# Design review: a nanobody against an ABM domain protein

A valine near the end of a helix stands out on the target, an ABM domain-containing protein from an Actinomycetes bacterium: all three binding loops (CDRs) of the starting nanobody meet it. Every structure and binding effect here is computed, not measured.

Target: MILIAGSFPVDGTKREAIIEATSAVRVATLAEDGCFEYRFSFACDDDNTVLIFEEWRDQEALTAHFSTPHLAAFQGQMVQFLVGAPSIDRYEASSKGTLR

Starting nanobody: QVQLQESGGGSVQAGGSLRLSCVASGSISGILSVDWYRQAPGKQRELVAGIFASGKTDYGDFVKGRFTISRDNAKNTVYLQMDSLKPEDTAVYYCAASSLFRITGDPDYWGHGTQVTVSS

Numbering is sequential along each chain, and residues are the binder's unless marked as the target's. The valine, target V79, meets L32 of CDR1, A53 of CDR2 and L100 of CDR3. F52, S54 and K56 line the target's following loop, at L82 to G84.

## The rim around the target helix

Together, I31M and I103F are predicted to weaken binding. I31 only grazes target V79, and I103 target P86. The variant has no reliable placement, and such light contacts do not explain why.

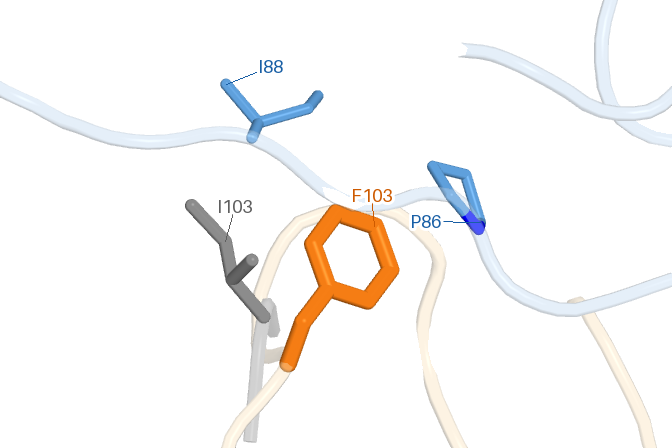
I103F near target P86 and I88, with the old side chain gray, the new one orange and target residues blue. Dashes in these pictures mark polar contacts in a single prediction; a bond that most other predictions lack is treated as absent in the text.

The A53I, F101Y variant also gets a computed verdict of impaired binding. A53 rests against target V79, and F101 against target L71 and Q75. Isoleucine may crowd the helix, or the added hydroxyl may be awkward to bury. The starting design stays.

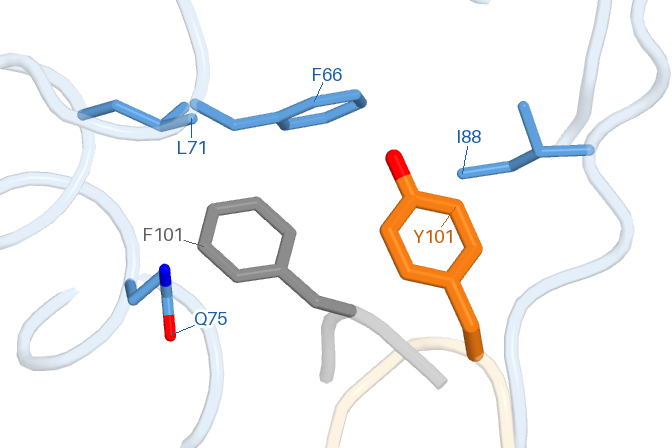
F101Y, overlaid on the earlier pose, with target F66, L71, Q75 and I88.

## CDR1 and CDR2 at the helix–loop junction

F52Y with I103T is expected to make a binder superior to the starting design. The ring at 52 keeps target G84 but leaves V83, while T103 gives up the faint contact with target P86. More polar side chains may suit these edges, though neither change is tested alone. Both carry forward.

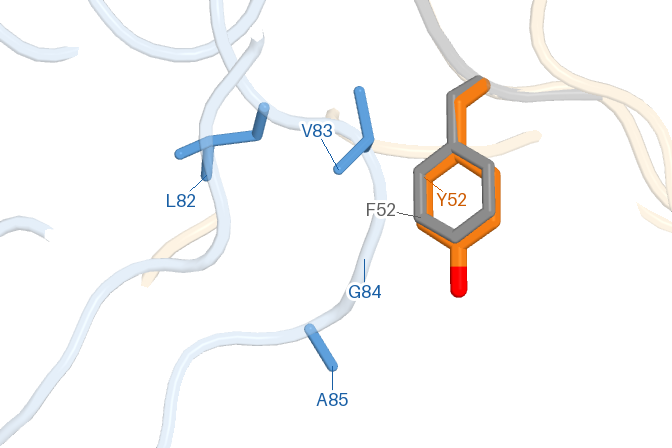
F52Y beside target L82, V83, G84 and A85.

Bearing G30L and S54G, the binder is predicted to bind less strongly than the best design so far. G30 skims target Q75 and V79, and S54 hydrogen-bonds to the backbone of target L82. The pair adds bulk to one loop and removes a hydroxyl from another, but without a dependable pose the cause stays open.

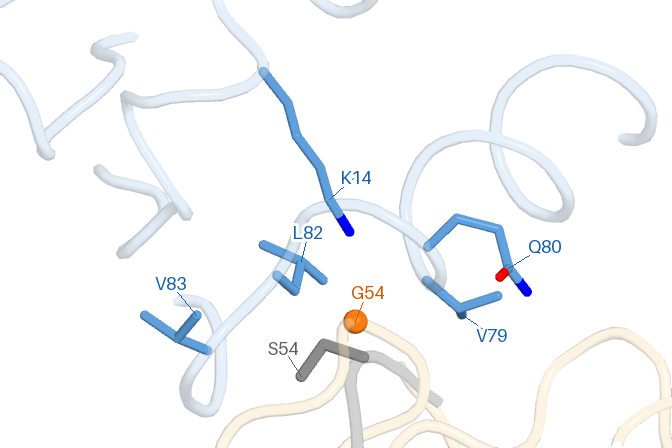
S54G among target K14, V79, Q80, L82 and V83.

Swapping in Y52S and K56M is expected to leave a much weaker binder. Y52 lies against target G84, and K56 against target V83. Glycine leaves its backbone open to a flat ring, a fit that serine probably cannot reproduce, although losing the lysine's charge may also matter.

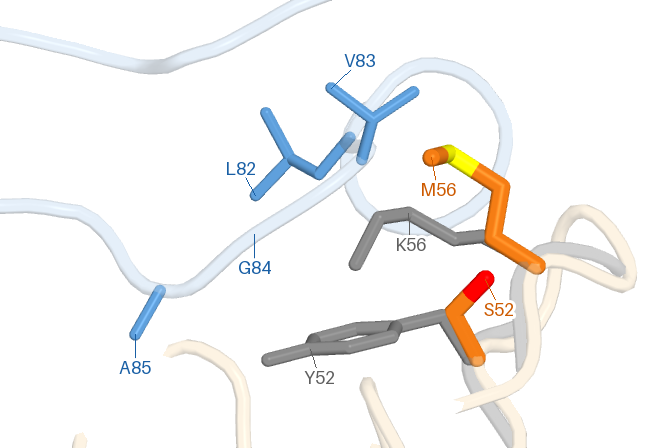
Y52S and K56M, overlaid on the earlier pose, with target L82 to A85.

Modelling suggests that S29K with I31W greatly loosens binding. Both original residues brush target V79, and S29 also brushes target Q75 and G76. Larger side chains may not fit beside the helix, but no clear complex emerges to confirm this.

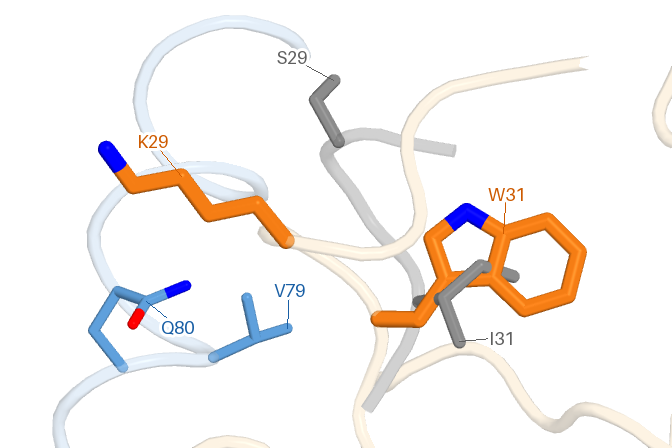
S29K and I31W, overlaid on the earlier pose, with target V79 and Q80.

S29I plus Y52R is predicted to weaken binding sharply. A branched side chain replaces the serine beside the helix, and a flexible cation replaces the ring on target G84. Loss of that ring is again a plausible cause.

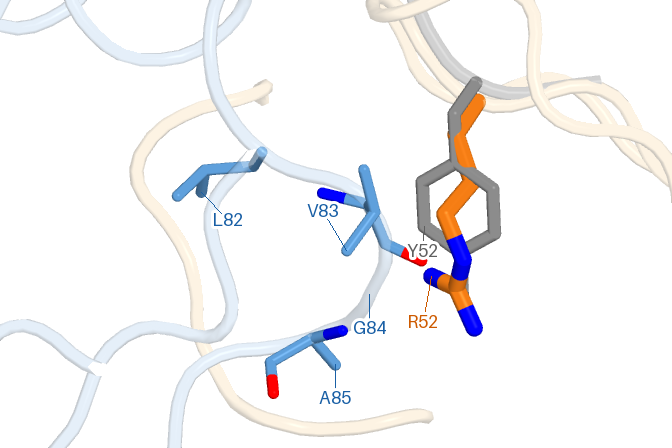
Y52R, overlaid on the earlier pose, with target L82 to A85.

For G30L, A53G and S99R, the computed verdict is an improved binder. L30 now rests on target Q75, G53 only skims target V79 and Q80, and position 99 still has no lasting contact. Y52 regains target V83, and S54 gains a backbone hydrogen bond to target K14 and contact with target F81, while L32 loses target V79.

Removing the methyl at 53 may let CDR2 settle closer. G30L has already appeared in a losing pair, so the accompanying changes seem to matter. All three carry forward.

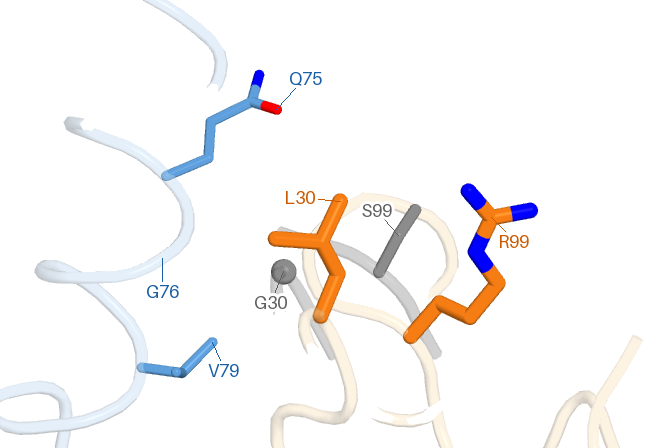
G30L and S99R with target Q75, G76 and V79.

## The hydrophobic centre and the CDR2 turn

S29A, L32P and F101Y are expected to make the binder far inferior to the best design so far. Beforehand, S29 grazes target V79, L32 covers target L82 and A85, and F101 meets target Q75. Proline could remove nonpolar contact and distort CDR1, but F101Y is also suspect, having now appeared in two losing variants.

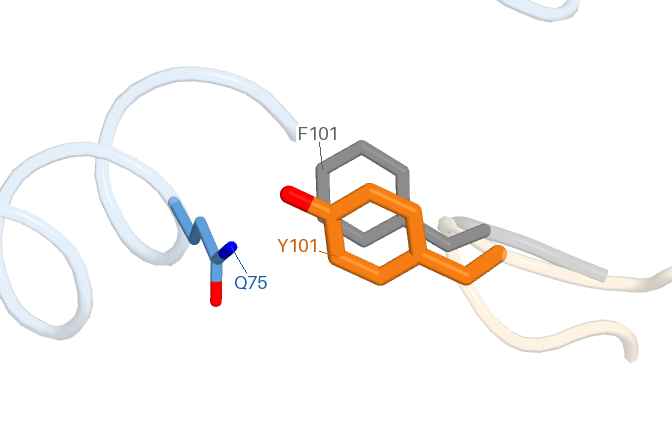
F101Y, overlaid on the earlier pose, with target Q75.

With L30F, I31V and L100M, the binder is predicted to bind less strongly. F30 keeps target Q75 and adds A72, while V31 still grazes target V79. M100 retains the leucine's partners, target Q75, M78, V79 and P86, and adds L82. F101 gains target F8, but S54 loses its bond to target K14. Wider contact need not mean a better fit, and here it may come at CDR2's expense.

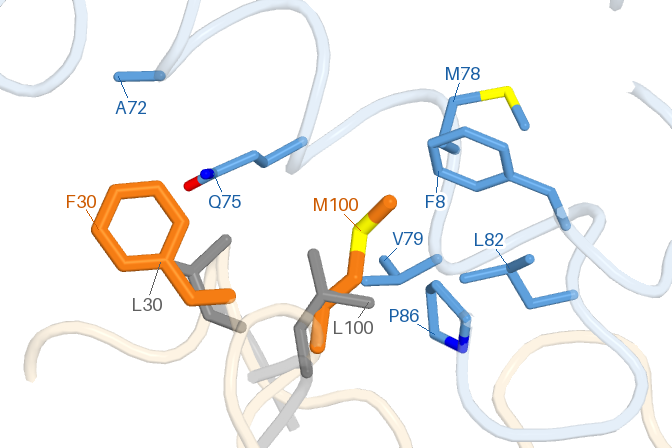
L100M and L30F with target F8, A72, Q75, M78, V79, L82 and P86.

Introducing I31V and S54Y is expected to leave a far weaker binder. I31 hardly meets target V79, whereas S54 nestles against target F81 and hydrogen-bonds with target K14, V79 and L82. A tyrosine ring is probably too large for this close approach, though the variant cannot be placed reliably.

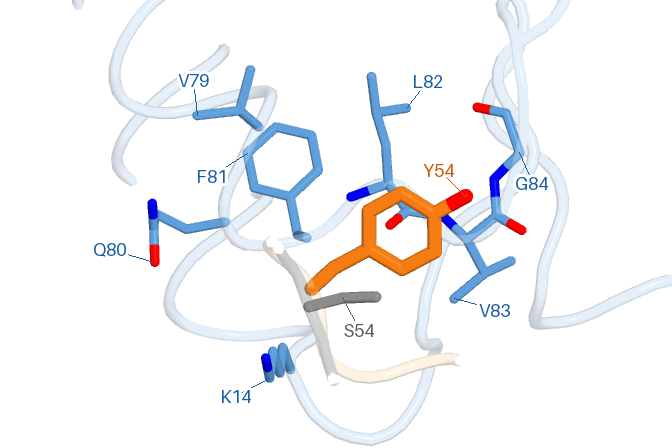
S54Y, overlaid on the earlier pose, with target K14 and V79 to G84.

Modelling suggests that Y52G with L100M loosens binding severely. Glycine removes the ring covering target V83 and G84, and methionine puts a more flexible chain where leucine meets the helix. L100M has already featured in a milder loss, which points tentatively to position 52.

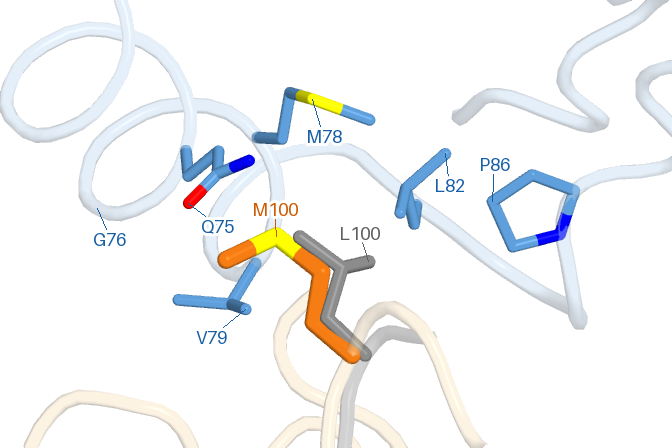
L100M, overlaid on the earlier pose, with target Q75, M78, V79, L82 and P86.

Y52D, S54P and L100P together are predicted to weaken binding greatly. Aspartate brings charge to the ring's place by target V83, proline removes the hydrogen-bond donors at 54, and a second proline replaces the leucine on target M78 and V79. Any of these could account for the loss.

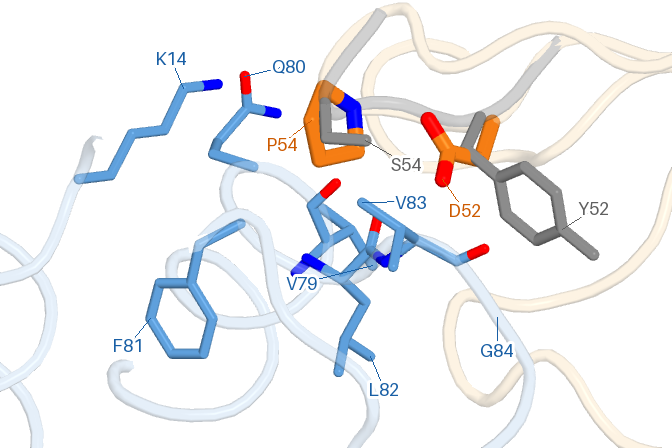
S54P and Y52D, overlaid on the earlier pose, with target K14 and V79 to G84.

The S33R, S54G variant receives a computed verdict of improved binding. Position 33 has no steady target partner before or after. G54 trades the serine's network for a backbone-to-backbone hydrogen bond with target L82, and L32 gains target G84. S54G lost earlier in other company, so the neighbouring G53 may now help the turn pair with the target's backbone, or R33 may contribute indirectly. Both changes carry forward.

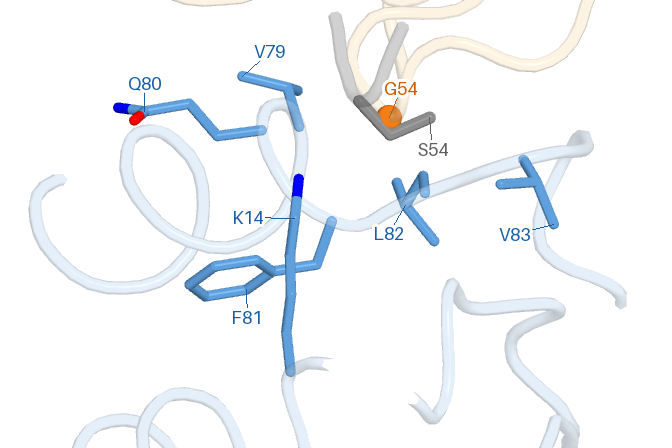
S54G with target K14 and V79 to L82, plus V83.

## CDR3 and its neighbours

R102G with T103K is expected to make the binder superior to the best design so far. Neither position holds onto the target before or after, so contacts do not explain the gain. Shifting the positive charge along and adding a glycine may change how CDR3 sits. Both are kept.

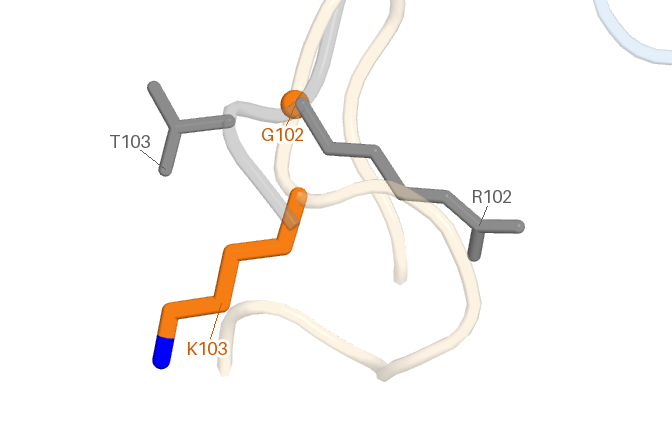
R102G and T103K, with no target residue near enough to draw.

Bearing Y52F, G53Q and L100D, the binder is predicted to bind far less strongly. Phenylalanine preserves a ring for target V83 and G84, as in the starting design. The likelier problems are glutamine's bulk where G53 skims target V79, Q80 and L82, and aspartate's charge against nonpolar target M78, V79 and P86.

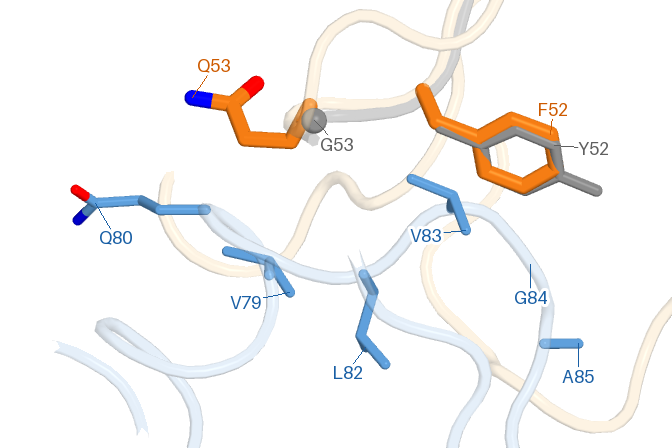
Y52F and G53Q, overlaid on the earlier pose, with target V79, Q80 and L82 to A85.

## The whole interface

The best design overall carries G30L, S33R, F52Y, A53G, S54G, S99R, R102G and I103K. It is predicted to bind far better than the start, with a confidently modelled interface.

Final nanobody: QVQLQESGGGSVQAGGSLRLSCVASGSISLILRVDWYRQAPGKQRELVAGIYGGGKTDYGDFVKGRFTISRDNAKNTVYLQMDSLKPEDTAVYYCAASRLFGKTGDPDYWGHGTQVTVSS

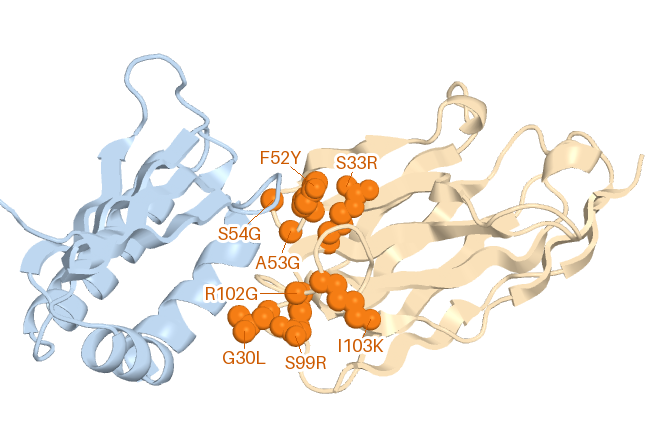
The final complex, with the target pale blue, the binder pale orange and side chains that differ from the start as orange spheres.

The predictions favor nonpolar cover across the helix and the loop beyond it. L100 sits centrally on target Q75, M78, V79 and P86. Around it, L30 meets target Q75, L32 meets target L82, G84 and A85, and F101 meets target P86 and I88. In CDR2 they favor an aromatic ring at 52 over target V83 and G84, K56 beside target V83, and glycines at 53 and 54, with the backbone of 54 bonding to target L82. New positive charges are accommodated at 33, 99 and 103, outside steady contact.

They disfavor losing the ring at 52, bulk at 53 or 54, proline at 32, 54 or 100, and negative charge at 52 or 100. Every variant combines changes, so each of these preferences remains an inference.